Binding a Micromonas glutaredoxin domain with a nanobody, step by step

The surface covered here is a shallow mix of textures. A strand and the glycine loop beside it offer exposed backbone, and the helices around them contribute oily side chains and acidic ones. It belongs to the glutaredoxin domain-containing protein from Micromonas, and the sequence shown may be one domain of it. Glutaredoxins are small proteins that carry out thiol redox chemistry. The binder is a nanobody, which reaches its target mainly through three loops, CDR1, CDR2 and CDR3. Every structure below is a computer prediction, and every verdict on binding is inferred from such predictions, not measured.

Target sequence: MTRLTGLVSGKIESNDVVVWAKSWCPYCDKVKALFQTMEVTHLAVDLDKFNEEKALVKVLTEMTGQRTVPNVFIGGAHVGGCDDTMALKESGELQRMLKDLGVSFKDDA

Starting nanobody: EVQLAESGGGLVEPGGSLRLSCAASGRFFSLLTLGWGRQAPGKQRELVATIDRSGSTDYVDSVKGRFTISRDNAKNTVYLQMNSLKPEDTAVYYCNAERGGVGRGALDSWGQGTQVTVSS

In silico complex, binder last:
Amino acid sequence: MTRLTGLVSGKIESNDVVVWAKSWCPYCDKVKALFQTMEVTHLAVDLDKFNEEKALVKVLTEMTGQRTVPNVFIGGAHVGGCDDTMALKESGELQRMLKDLGVSFKDDA
Amino acid sequence: EVQLAESGGGLVEPGGSLRLSCAASGRFFSLLTLGWGRQAPGKQRELVATIDRSGSTDYVDSVKGRFTISRDNAKNTVYLQMNSLKPEDTAVYYCNAERGGVGRGALDSWGQGTQVTVSS
């Protein structure tokens, strides 16, 4: 296991919600805003802020088959990108997953 | 971890039908890719039907038009409706669940199997 593979896996295992992102990406902003509006504790990692950006993208791609951002993990499970995350929200499944993890969130009333 | 429990197997005449069920326990059923594999005596297990998290299905040619995989996320259950059964469908049928991830989030699991026998 490479140092970068260990870093990626460690962040995913240590945080209930992880958003691998890039600081300029509008779809990443949409996913970050979703979790912010829901008041969900999450780790957002902007890959473009690292000298190792390309290597980190390669690690995530090898793990998941997804080379794009946002790249979302919940409870260590690979959720996918923006469309995948929004679909879980719309169906109520995102809220159920967060409840299963014991993660606090603000529901839309 | 996800645990898988198959049911619905049995003995059936050629041309008959059976419906298999697989109950999954554990987290994040909605993120699973689910499938049914089968293993006939003396053969390797083959995956015959899959359904992904979006509901998109895929089948091997030998069962297309006869078998239908479906899922019910509210009941954490995947089904295989088997119609027009043939003696060559005789096998132990196994439920499969896969999910990408890290540690507790990742999964590739198989059930204990249910016997389907199509009399000749």

Residues are numbered sequentially along each chain. In the starting model, the binder's CDR1 places F28 on the target's G75, A77, M97 and L101, S30 against E93, and L31 on L88 and M97. In CDR2, the side chain of R53 hydrogen-bonds to the backbone of the target's H78 and V79. In CDR3, R99 rests on A77, G100 pairs backbone to backbone with H78, and V102 sits among S9, I12, E13 and M63 while its backbone pairs with G76.

1. What happens if the binder's CDR3 glycine at position 100 gains a branched, oily side chain, G100I? Predicted binding is improved over the start, and I100 is carried forward. G100 offered only its backbone, paired with the target's H78. I100 keeps that pairing and also covers T64 and H78, so the likely gain is extra nonpolar contact where glycine had no side chain.

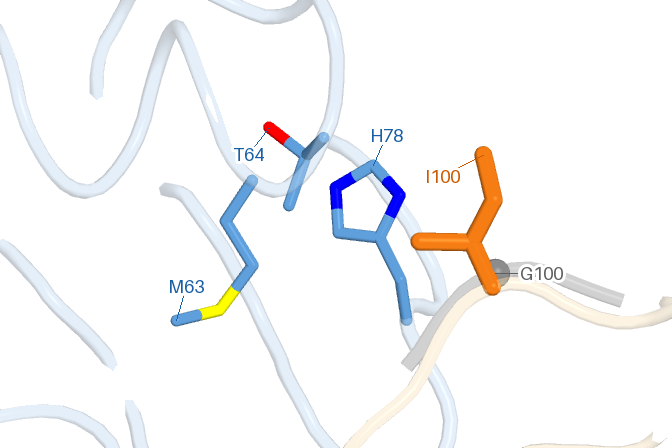
Close-up of G100I with the target's M63, T64 and H78; the old side chain is gray, the new one orange and the target blue. Here and below, any dashes link polar atoms that lie close in one sampled model; the discussion ignores those that don't recur across predictions.

2. Next, S30H in CDR1 is paired with D108E, late in CDR3. Does the pair help? Predicted binding is about unchanged, so the best design so far stays as it is. S30 touched the target's E93; H30 touches E93 and also M97. Position 108 has no lasting contact before or after. The larger histidine reaches further, but that added contact apparently brings little in this pairing.

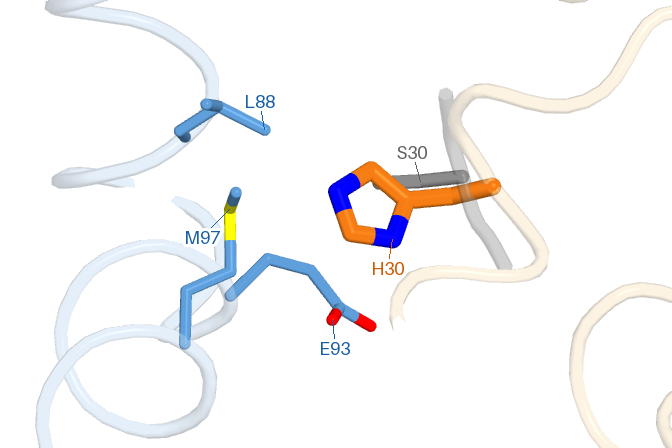
Close-up of S30H with the target's L88, E93 and M97.

3. What if S30H comes instead with S54K, in CDR2? Predicted binding is improved, and both mutations are kept. H30 now hydrogen-bonds to the target's E93 as well as lying against E93 and M97. S54 touched nothing lasting, whereas K54 forms a salt bridge with D84. Opposite charges probably help here, though the step does not separate the two mutations.

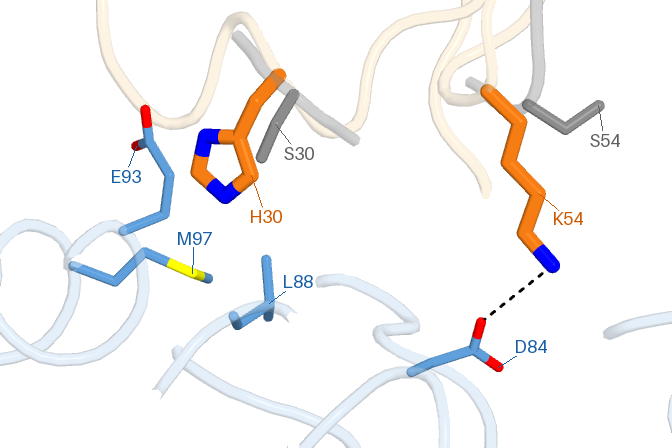
Close-up of S30H and S54K with the target's D84, L88, E93 and M97.

4. How does the design respond to R53V in CDR2 together with G105T in CDR3? Predicted binding is sharply reduced, and neither mutation is kept. R53 held the backbone of the target's H78 and V79 through its side chain; V53 holds nothing. T105 does settle on G76 and A77, which G105 only grazed. Elsewhere, R99 leaves A77, and R104 loses a salt bridge with D16 and a hydrogen bond to the backbone of G75. Valine's nonpolar side chain cannot replace arginine's hydrogen bonds, which may be part of the cost.

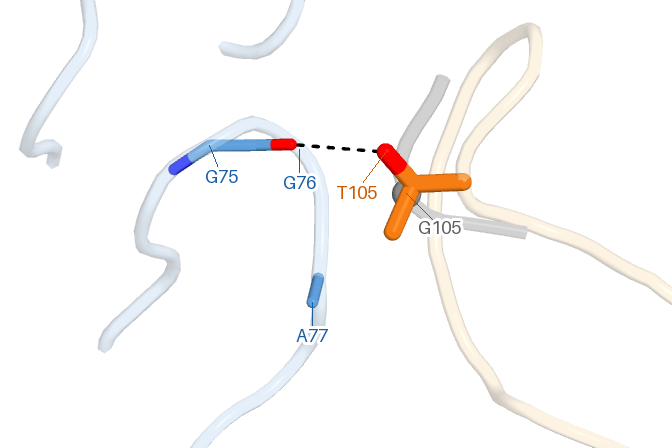
Close-up of G105T with the target's G75, G76 and A77.

5. In CDR3, I100F swaps a branched side chain for a flat aromatic ring, and G103T adds a small polar one. Where does that lead? To sharply reduced predicted binding, so I100 and G103 remain. F100 still touches the target's T64 and keeps the backbone pairing with H78, but its side chain no longer covers H78. T103 gains a hydrogen bond and closer contact with E13. The ring may suit this spot less well than isoleucine, but the contacts do not account for so large a drop.

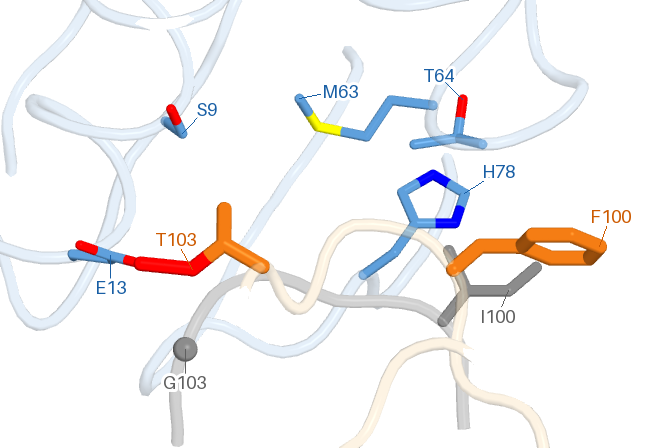
Close-up of I100F and G103T with the target's S9, E13, M63, T64 and H78.

6. Three mutations arrive together: F28W in CDR1, and E98R and A106S in CDR3. What do they do? Predicted binding is improved, and all three are carried forward. F28 lay on the target's A77, M97 and L101; W28 covers those plus G75 and D100, and hydrogen-bonds to D100. Neither position 98 nor 106 makes a lasting contact, and H30 loses its hydrogen bond to E93 but stays close. Tryptophan, larger than phenylalanine and able to hydrogen-bond, is a plausible source of the gain, though it was not tested alone.

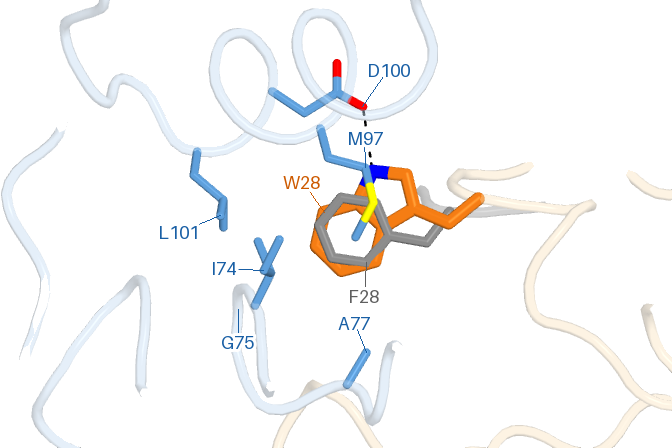
Close-up of F28W with the target's I74, G75, A77, M97, D100 and L101.

7. Suppose W28F and H30S in CDR1 are combined with S106A in CDR3, restoring three earlier residues while R98 stays. Is anything lost? Predicted binding is reduced, and the best design so far is unchanged. F28 gives up G75, D100 and the hydrogen bond to D100, and S30 gives up M97 while still touching E93. Position 106 again touches nothing lasting. Smaller side chains covering less of the helix would fit the result, without saying which reversal matters more.

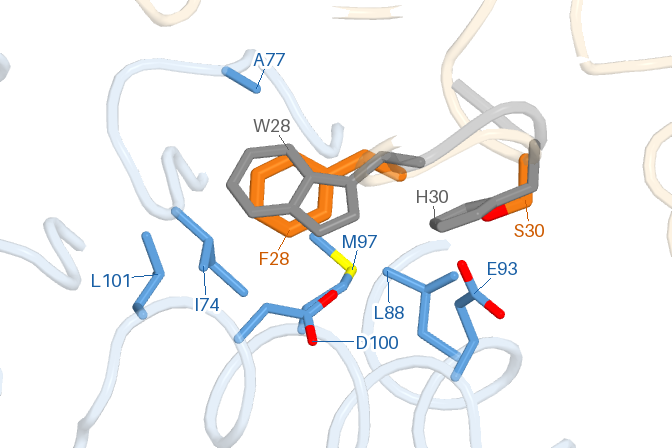
Close-up of W28F and H30S with the target's I74, A77, L88, E93, M97, D100 and L101.

8. Can the CDR3 glycine at position 101 become a polar asparagine, G101N, on its own? Predicted binding is sharply reduced, and G101 stays. The glycine only brushed the target's G76, A77 and H78, and N101 does little more with G76 and A77. V102 gains contact with F73, the backbone of G103 gains a hydrogen bond to E13, and R99 loses A77. These changes are too mixed to explain the drop, though any side chain adds bulk that glycine lacks.

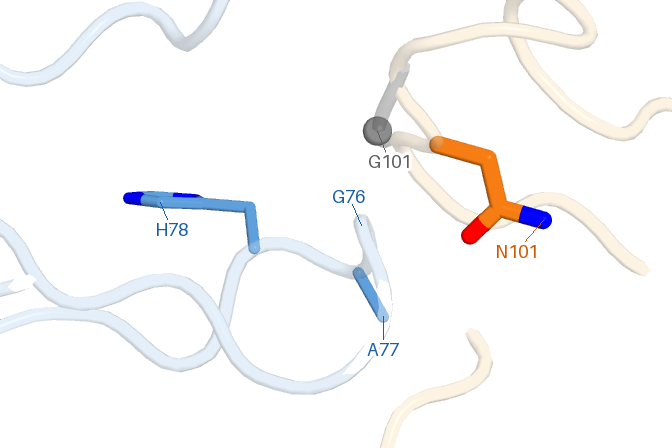
Close-up of G101N with the target's G76, A77 and H78.

9. What follows from R53G in CDR2 with R99P in CDR3, two arginines removed at once? Predicted binding is sharply reduced, and both arginines are retained. R53 had hydrogen-bonded to the backbone of H78 and V79, and R99 had rested on A77. The variant's placement on the target is too uncertain for new contacts to be read. Neither glycine nor proline has a side chain that could restore R53's hydrogen bonds, which probably contributes.

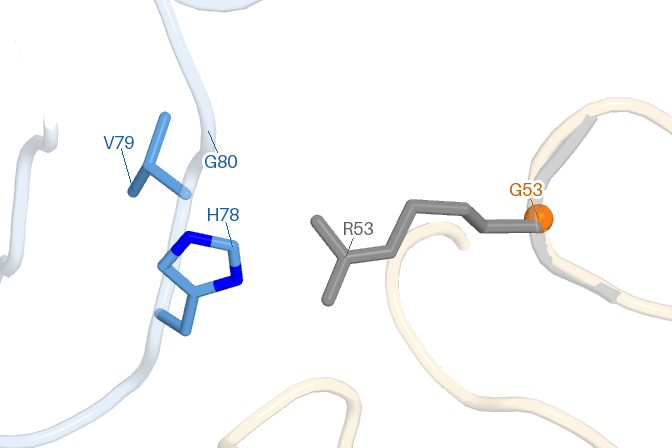
Close-up of R53G, laid onto the earlier design's pose, with the target's H78, V79 and G80.

10. Would a different small polar residue suit position 101, as in G101T alone? Predicted binding again comes out sharply reduced against the best design so far, which keeps its glycine. T101 grazes the target's G76 and A77, much as G101 did, and its neighbor V102 loses contact with M63. Threonine's added bulk may disturb this part of CDR3, but the listed contacts explain only a little.

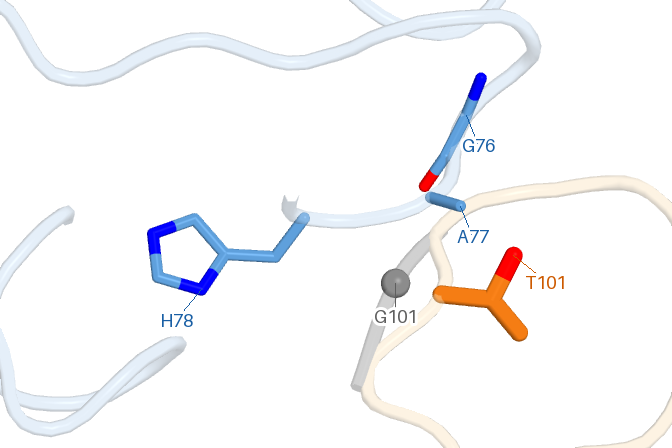
Close-up of G101T with the target's G76, A77 and H78.

11. Now V102A shortens an oily side chain in CDR3 while G105E adds an acidic one. How do they fare together? Predicted binding is reduced, so V102 and G105 stay. A102 keeps I12, E13 and the backbone pairing with G76 but loses S9 and M63. E105 lies on G76 and A77. Farther off, R27 loses its hydrogen bond and packing at D100, and R99 loses A77. Alanine's smaller nonpolar surface is one likely cost; the share owed to E105 is unknown.

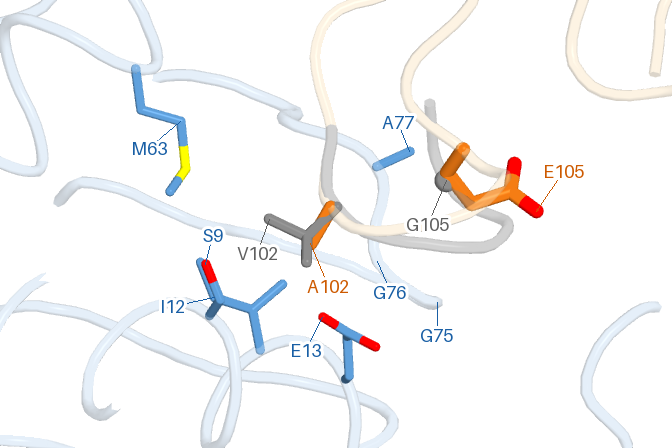
Close-up of V102A and G105E with the target's S9, I12, E13, M63, G75, G76 and A77.

12. R53P in CDR2 joins I100L and G101T in CDR3. Does leucine's similar oiliness carry the trio? Predicted binding is sharply reduced, and none of the three is kept. P53 loses the hydrogen bonds to the backbone of H78 and V79. L100 still covers T64 and H78, but its backbone pairing with H78 is gone. T101 only skims G76, and R99 leaves A77. H30 regains a hydrogen bond to E93 and V102 reaches F73. Lost polar contacts along the strand probably outweigh these gains.

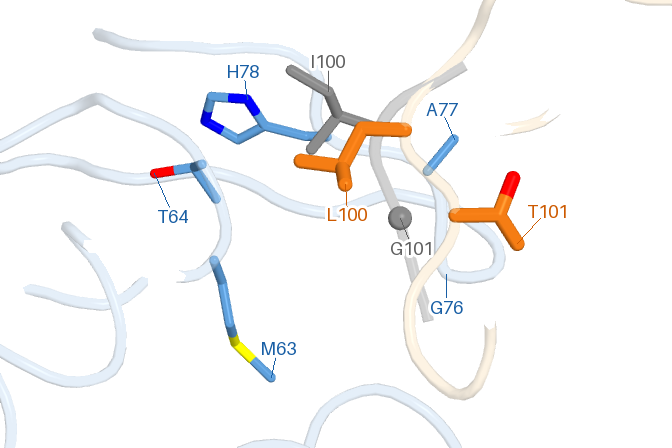
Close-up of I100L and G101T with the target's M63, T64, G76, A77 and H78.

13. What becomes of the design when R27K and W28H in CDR1 meet G103K in CDR3? Predicted binding is sharply reduced, and the best design so far keeps all three of its residues. R27 had hydrogen-bonded to the backbone of D100 and packed there, W28 had covered G75, A77, M97, D100 and L101, and G103 had only skimmed E13. The new placement is too uncertain to read. Histidine's smaller ring offers less nonpolar surface than tryptophan, a possible factor among three.

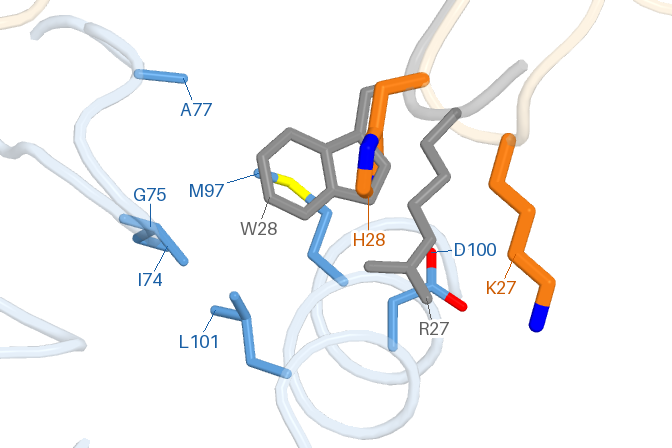
Close-up of W28H and R27K, laid onto the earlier design's pose, with the target's I74, G75, A77, M97, D100 and L101.

14. R99F, R104G and G105F reshape CDR3, trading two positive charges for two aromatic rings and a glycine. What is the effect? Predicted binding is sharply reduced, and the mutations are dropped. F99 no longer rests on A77, and G104 loses even the slight touch R104 had with G75. F105 does pack on G76 and A77. That new aromatic contact evidently does not compensate, but the cause cannot be assigned to one residue.

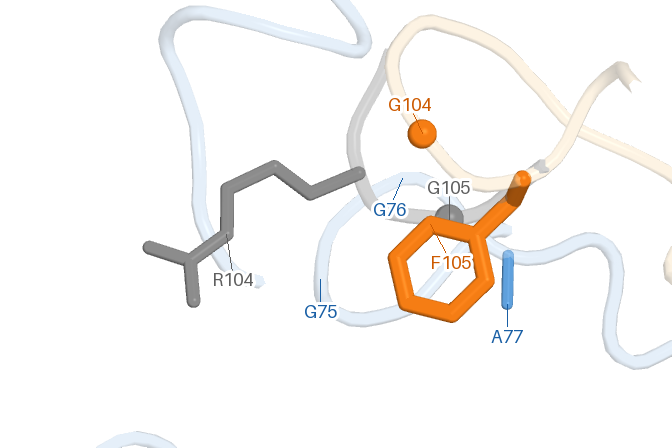
Close-up of R104G and G105F with the target's G75, G76 and A77.

15. And if R27T and L31R in CDR1 are combined with I100F in CDR3? Predicted binding is sharply reduced, leaving R27, L31 and I100 in place. R27 had held D100, L31 had lain on M97, and I100 had covered T64 and H78 while pairing with H78's backbone. No new contacts can be read with confidence. Putting a charged arginine where leucine met the oily M97 is one plausible penalty.

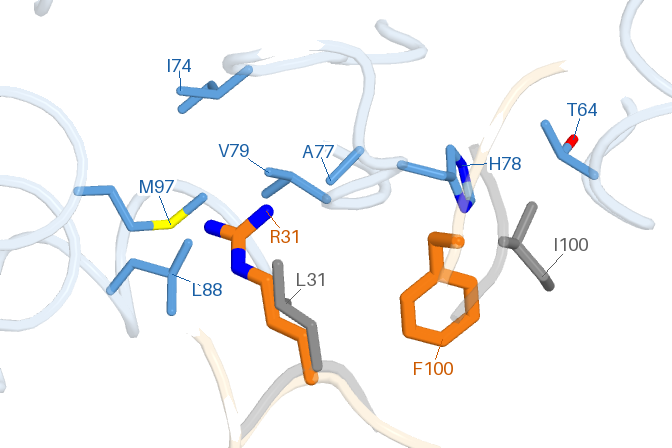
Close-up of I100F and L31R, laid onto the earlier design's pose, with the target's T64, I74, A77, H78, V79, L88 and M97.

16. W28F and H30S return in CDR1, now with I100P in CDR3. What does this version do? Predicted binding is sharply reduced, and the best design so far stands. F28 loses D100 and its hydrogen bond, S30 loses M97, and P100 has no lasting contact. The binder shifts on the target: R27 no longer packs on D100, and V102 loses S9 and its pairing with G76, while the backbone of N73 gains a hydrogen bond to the target's R96. Proline's rigid ring may be poorly suited to the paired backbone at position 100.

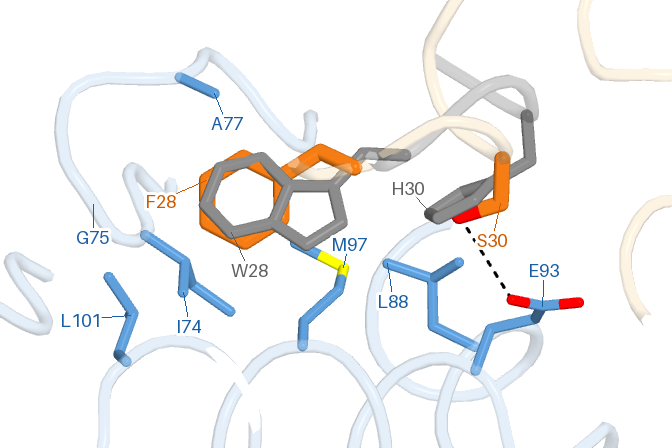
Close-up of W28F and H30S with the target's I74, G75, A77, L88, E93, M97 and L101.

The overall best is therefore the design reached at step 6, which carries F28W, S30H, S54K, E98R, G100I and A106S. Its predicted binding is far better than the start's, and its modelled interface is confident.

Final nanobody: EVQLAESGGGLVEPGGSLRLSCAASGRWFHLLTLGWGRQAPGKQRELVATIDRKGSTDYVDSVKGRFTISRDNAKNTVYLQMNSLKPEDTAVYYCNARRIGVGRGSLDSWGQGTQVTVSS

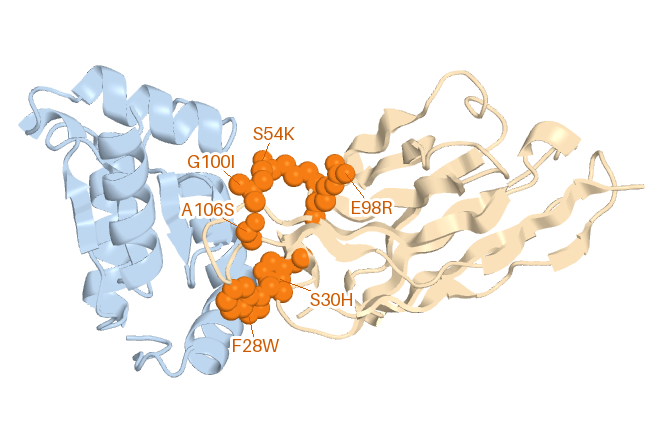
The whole final complex, with the target pale blue, the binder pale orange and the side chains that differ from the start as orange spheres.

What does this target want from a binder? Along its strand, the predictions favor polar reach and backbone pairing. Arginine at 53 holds the backbone of H78 and V79, and valine, glycine and proline there all came with sharp losses, though always beside other mutations. Position 100 favors isoleucine, which adds oily cover without giving up its pairing with H78; phenylalanine, leucine and proline appeared only in weaker combinations.

Against the helix bearing M97 and D100, the predictions favor a large aromatic at 28, tryptophan over phenylalanine or histidine, with leucine at 31 and arginine at 27. Histidine at 30 extends contact to M97, but its separate value is unclear. Lysine at 54 suits the acidic D84. In CDR3, valine at 102 fills an oily pocket better than alanine seems to, and arginine at 99 is best left alone.

The clearest warning concerns position 101: asparagine and threonine, each tested alone, sharply reduced predicted binding, so glycine is favored there even though its contacts are slight. At 105, threonine, glutamate and phenylalanine all gained contact with G76 and A77, yet none came with improvement. More contact at one residue, then, is not a reliable sign of a better design.